Target, a DUF5811 family protein from Halobacteriales: MHGNTPYTGPSEDADLSSEQLRTLQNDVASVTEQTRALLPDEFVVGSELTSRTDGTHGTVSVQPPVGRVISTGVPTDASDEEHSDLAHELAAGAALQVKRAISDVDPTAG

Starting nanobody (VHH): DVQLVESGGGLVQPGGSLRLSCAASESISSSDIMAWYRQGPGEQRELVAVILGSGYAAYADSVKGRFTISRDNAKNMVYLLMSNLRPEDTAVYYCNRLYSDPWGQGTQVTVSS

The site was a largely hydrophobic helical surface, made of target H88, E89, A91, A92, A95 and L96, with L38, P40, F43, P65 and V98 among its neighbours. The nanobody's CDR2 covered the helix with V50, L52, Y56 and A58, and its S54 hydrogen-bonded to target H88. Framework L47 met target L96, and CDR1 I33 met target P40 and A95. From CDR3, L98 lay against target A95, and Y99 against target P65 and V98.

Numbering runs sequentially along each chain, not by an antibody scheme. All mutations were in the nanobody, and each mutant was compared with the parent, meaning the best design up to that point. The structures and the direction of every change in binding were computed, and none was checked by experiment.

I33E+S54D+Y56R was predicted to be severely damaging. The mutant could not be placed reliably on the target, so there were no new contacts to inspect. Charges had replaced the isoleucine on target P40 and A95, the serine bonded to H88, and the tyrosine on H88, E89 and A92. Burying charges against a mostly nonpolar surface is probably costly, though no single mutation could be blamed.

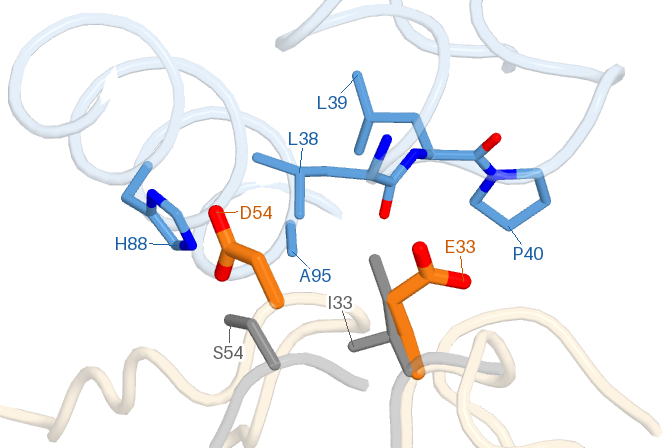
I33E and S54D overlaid on the parent's pose, with old side chains in gray, new ones in orange, and target L38, P40, H88 and A95 in blue. Each close-up shows one of several predicted models, with close polar atoms joined by dashes; the text follows the consensus of the predictions, so the two can differ.

Y56R+A58G+Y99W was also predicted to be very damaging, and gave no trustworthy binding mode. It removed the aromatic ring at 56 and the methyl that touched target A92 and L96, while enlarging the ring beside P65 and V98. Lost packing, crowding or both could have been responsible.

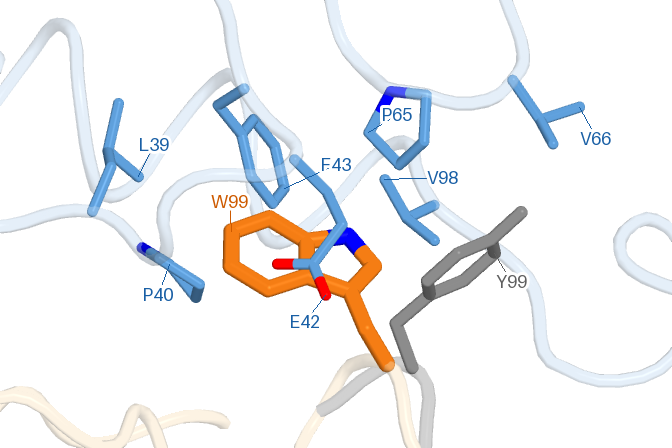
Y99W on the parent's pose, near target E42, F43, P65 and V98.

Y99S alone was predicted to be damaging. Tyrosine had rested on target P65 and V98, whereas serine found no lasting partner. The nanobody also shifted, and its V50 lost contact with target A95. This suggested that position 99 needed enough nonpolar reach to help seat the binder.

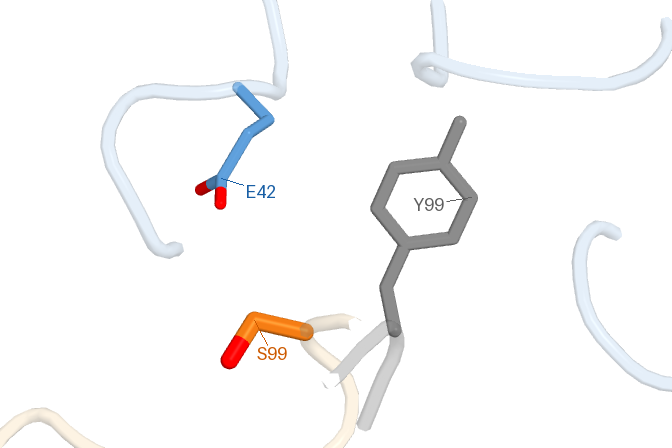
Y99S beside target E42, with the parent overlaid on the mutant's pose.

For S54H, the predicted effect was highly damaging. The serine hydroxyl had hydrogen-bonded to target H88, and with histidine there the complex no longer had a well-defined arrangement. Histidine can form hydrogen bonds too, but its ring probably could not reproduce the geometry of a short hydroxyl side chain.

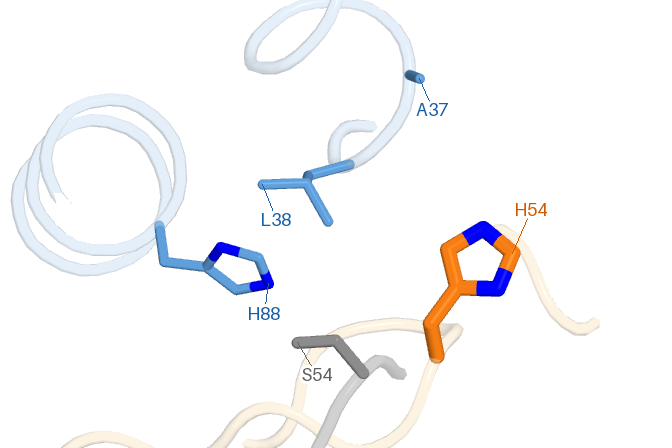
S54H with target A37, L38 and H88.

I33Y+Y56W+Y99M came out as strongly damaging in the prediction. It altered three contact points at once, over target P40 and A95, along the helix around E89, and at P65 and V98, and no credible complex emerged. The larger rings at 33 and 56 may have been hard to accommodate, but the three effects could not be separated.

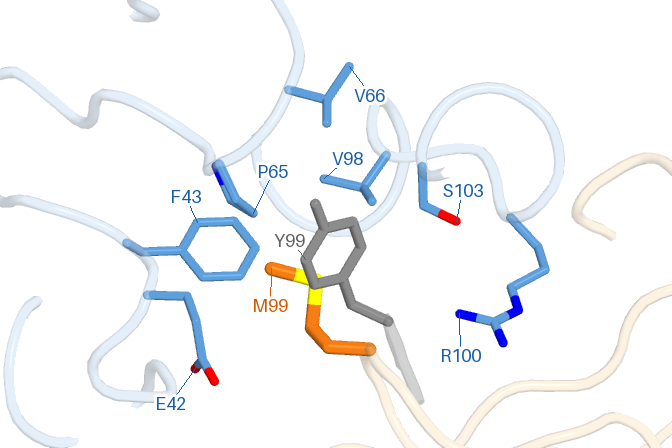
Y99M on the parent's pose, among target E42, F43, P65 and V98.

S31I+Y56W+Y99N was likewise predicted to be severely damaging, leaving the binder's placement uncertain. S31 had made no persistent contact, so the known losses were the two tyrosines. Tryptophan may have fitted poorly over target H88, E89 and A92, and asparagine, short and polar like serine, seemed a poor match for P65 and V98.

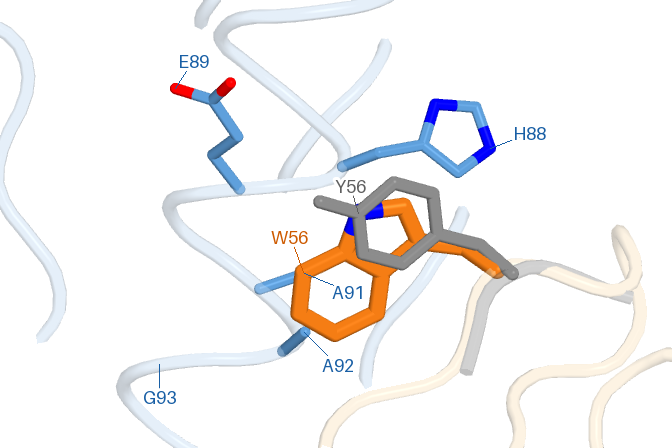
Y56W on the parent's pose, with target H88, E89 and A92.

The prediction for V50M+A58F+S100I was very damaging as well. V50 and A58 had been compact contacts, together covering target A92, A95 and L96, while S100 had no regular partner. No reliable complex was obtained. Target alanines allow a close approach, so extra bulk at 50 and 58 may have held the two surfaces apart.

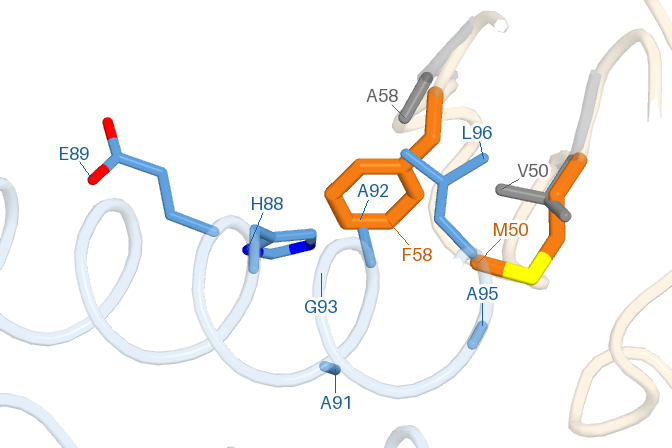
V50M and A58F on the parent's pose, facing target A92, A95 and L96.

Y56W+A58V+Y99I was predicted to be highly damaging, again without a dependable binding mode. It enlarged two side chains that shared target A92 and put a shorter, branched one where tyrosine had reached P65 and V98. All three mutants containing Y56W had now fared badly, which cast suspicion on tryptophan without isolating it.

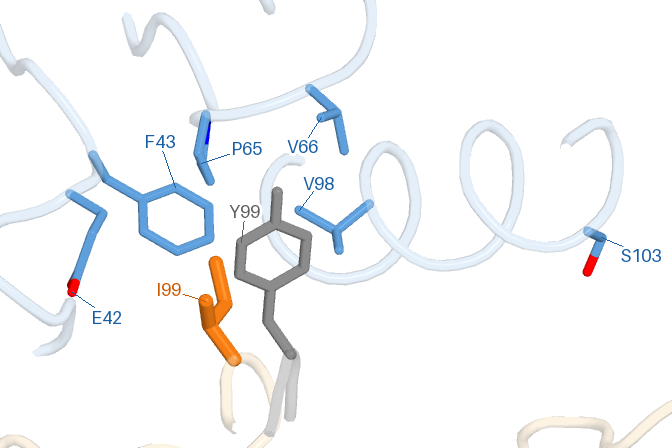
Y99I near target F43, P65 and V98.

Y99F was predicted to be tolerated, with essentially no change, so the parent was kept. Phenylalanine retained target P65 and V98 and added F43 as the binder shifted. The tyrosine hydroxyl therefore looked dispensable, although the extra contact brought no clear gain.

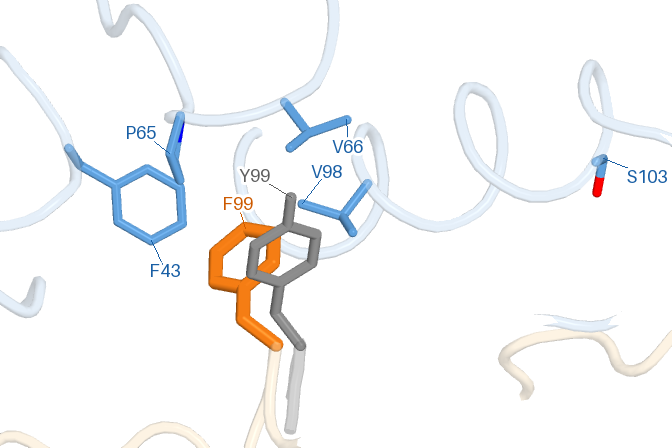
Y99F with target F43, P65, V66 and V98.

V50F by itself was predicted to be severely damaging. Valine had sat against target A95 and L96, and the phenylalanine mutant could not be positioned with confidence. There was probably no room for a ring so close to the helix, consistent with the earlier mutant containing V50M.

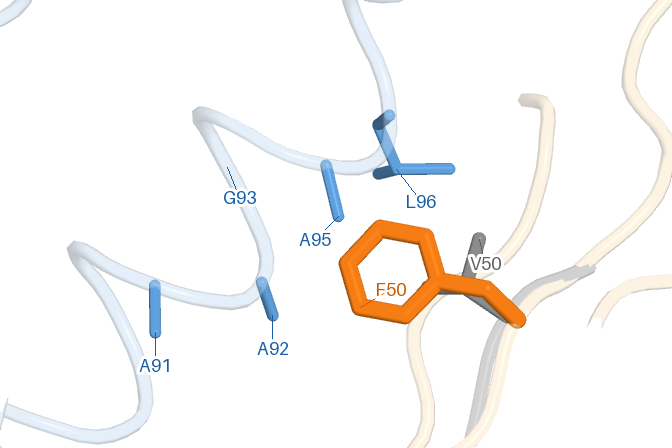
V50F on the parent's pose, opposite target A92, A95 and L96.

Y99M alone was predicted to be advantageous, and this mutant became the parent. The binder shifted, with methionine contacting target F43 as well as P65 and V98. Phenylalanine had reached the same residues, so the contacts alone did not explain the gain; a flexible nonpolar chain may simply have fitted among them better than a rigid ring. Y99M had also been part of a failed triple mutant, showing how companion mutations can mask a useful one.

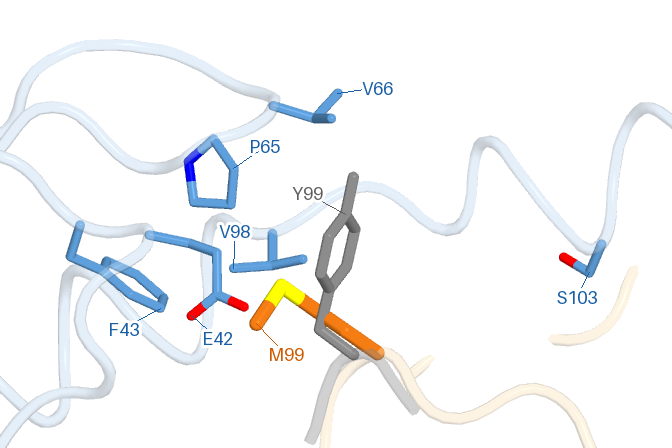
Y99M with target E42, F43, P65 and V98.

Adding S31I+S54T+A58G to that parent was predicted to be advantageous, and all three were carried forward with M99. T54 kept the hydrogen bond to target H88 and now also nestled against it, plausibly through its extra methyl group. I31 grazed target L38, where serine had made no lasting contact. G58 gave up alanine's contact with target A92 and only brushed L96, and binder L52 also lost A92. The threonine offered the clearest chemical explanation, but none of the three was tested alone.

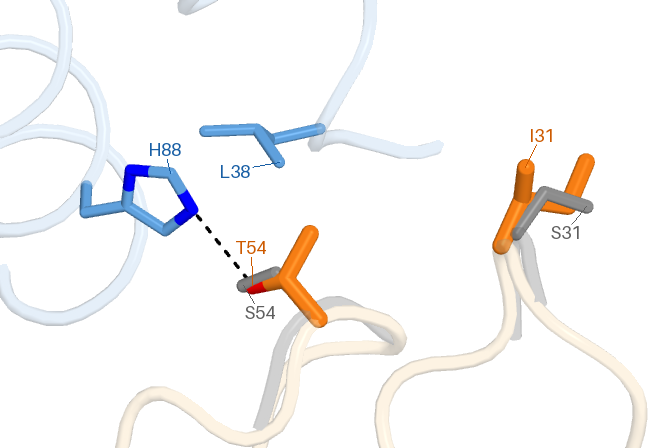
S54T and S31I with target H88 and L38.

Against the new parent, Y56L+L98D+D101P was predicted to be strongly damaging, with no convincing complex. Y56 had covered target H88, E89 and A92, L98 by now touched both F43 and A95, and D101 had no stable contact. A carboxylate in leucine's nonpolar position was a likely problem, though losing the ring or constraining CDR3 with proline could also have mattered.

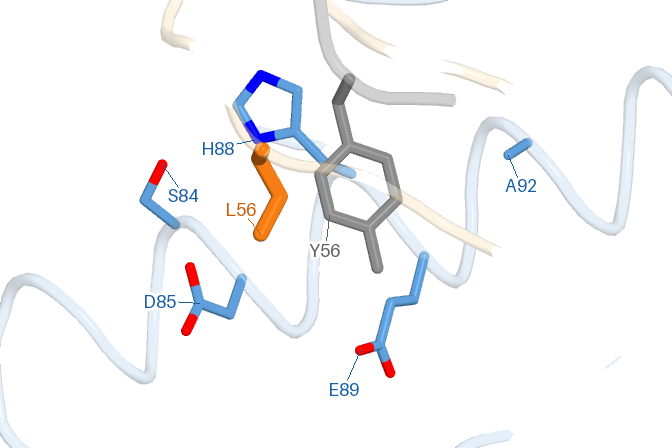
Y56L near target D85, H88, E89 and A92.

V50A+Y59W+L98W was very damaging by prediction, and its orientation on the target was unresolved. It trimmed the valine on target A95 and L96, enlarged a tyrosine that had only skimmed L96, and put a bulky ring where leucine had met F43 and A95. A gap in one place and crowding in another would be a plausible reading.

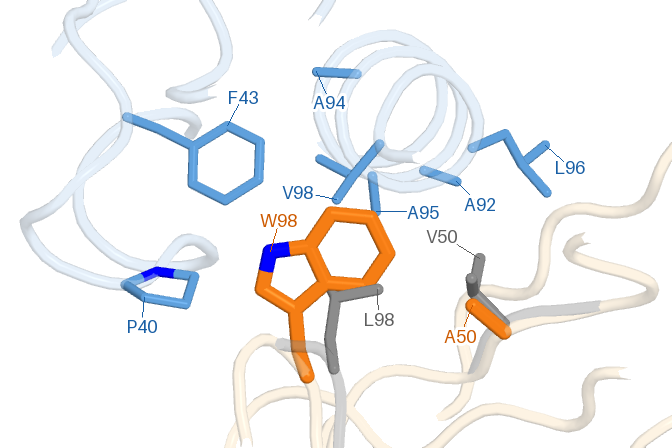
L98W and V50A on the parent's pose, with target F43, A95, L96 and V98.

On its own, L98N was predicted to be highly damaging. Leucine's contacts with target F43 and A95 gave way to a model with no reliable placement. Asparagine is branched like leucine but ends in a polar amide, so hydrophobic character was probably what this position required.

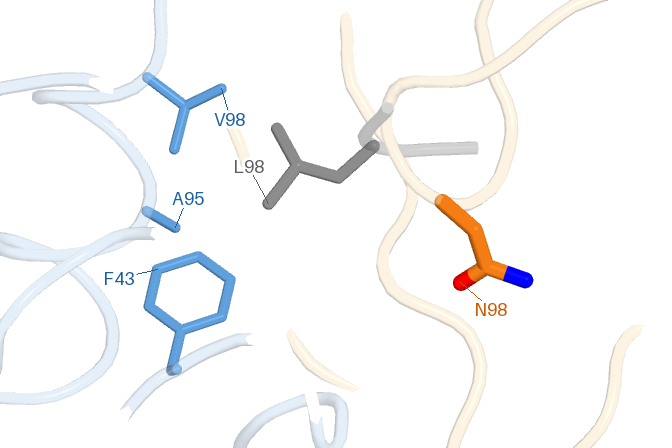
L98N on the parent's pose, beside target F43, A95 and V98.

The single mutation Y56L was predicted to be severely damaging. Tyrosine had spanned target H88, E89 and A92, and leucine yielded no well-defined complex. Hydrophobicity alone was apparently insufficient here, and the flat ring, its hydroxyl or both may have been needed.

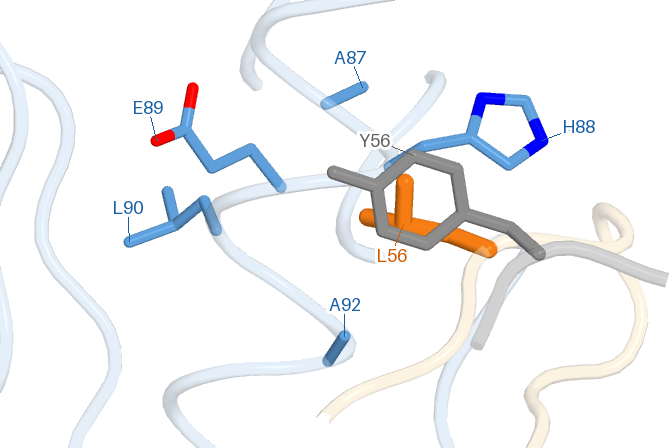
Y56L on the parent's pose, with target H88, E89 and A92.

The best design overall was S31I+S54T+A58G+Y99M. Together these mutations were predicted to be strongly advantageous over the starting nanobody, although confidence in the modelled interface was only moderate.

Its sequence: DVQLVESGGGLVQPGGSLRLSCAASESISSIDIMAWYRQGPGEQRELVAVILGTGYAGYADSVKGRFTISRDNAKNMVYLLMSNLRPEDTAVYYCNRLMSDPWGQGTQVTVSS

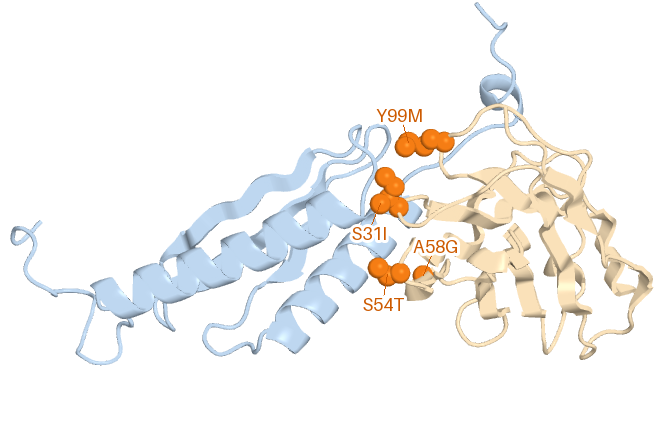
The whole final complex, with the target in pale blue, the nanobody in pale orange and the side chains that differ from the start as orange spheres.

For this target, the predictions favored a close-fitting, mostly nonpolar binding face. Binder I33, L47, V50 and L98 covered target A95 and L96 and nearby P40 and F43, with a compact valine preferred at 50 and a hydrophobic leucine at 98. Around target H88, they favored L52, tyrosine at 56 and a small hydroxyl side chain at 54, threonine in the best design. At binder position 99 they favored a long nonpolar side chain reaching target F43, P65 and V98, and methionine did best. The clearest things to avoid were bulky rings at 50 or 54, leucine at 56, and short polar residues at 98 or 99. New charges and tryptophans at the interface also fared badly, though they were only tried alongside other mutations.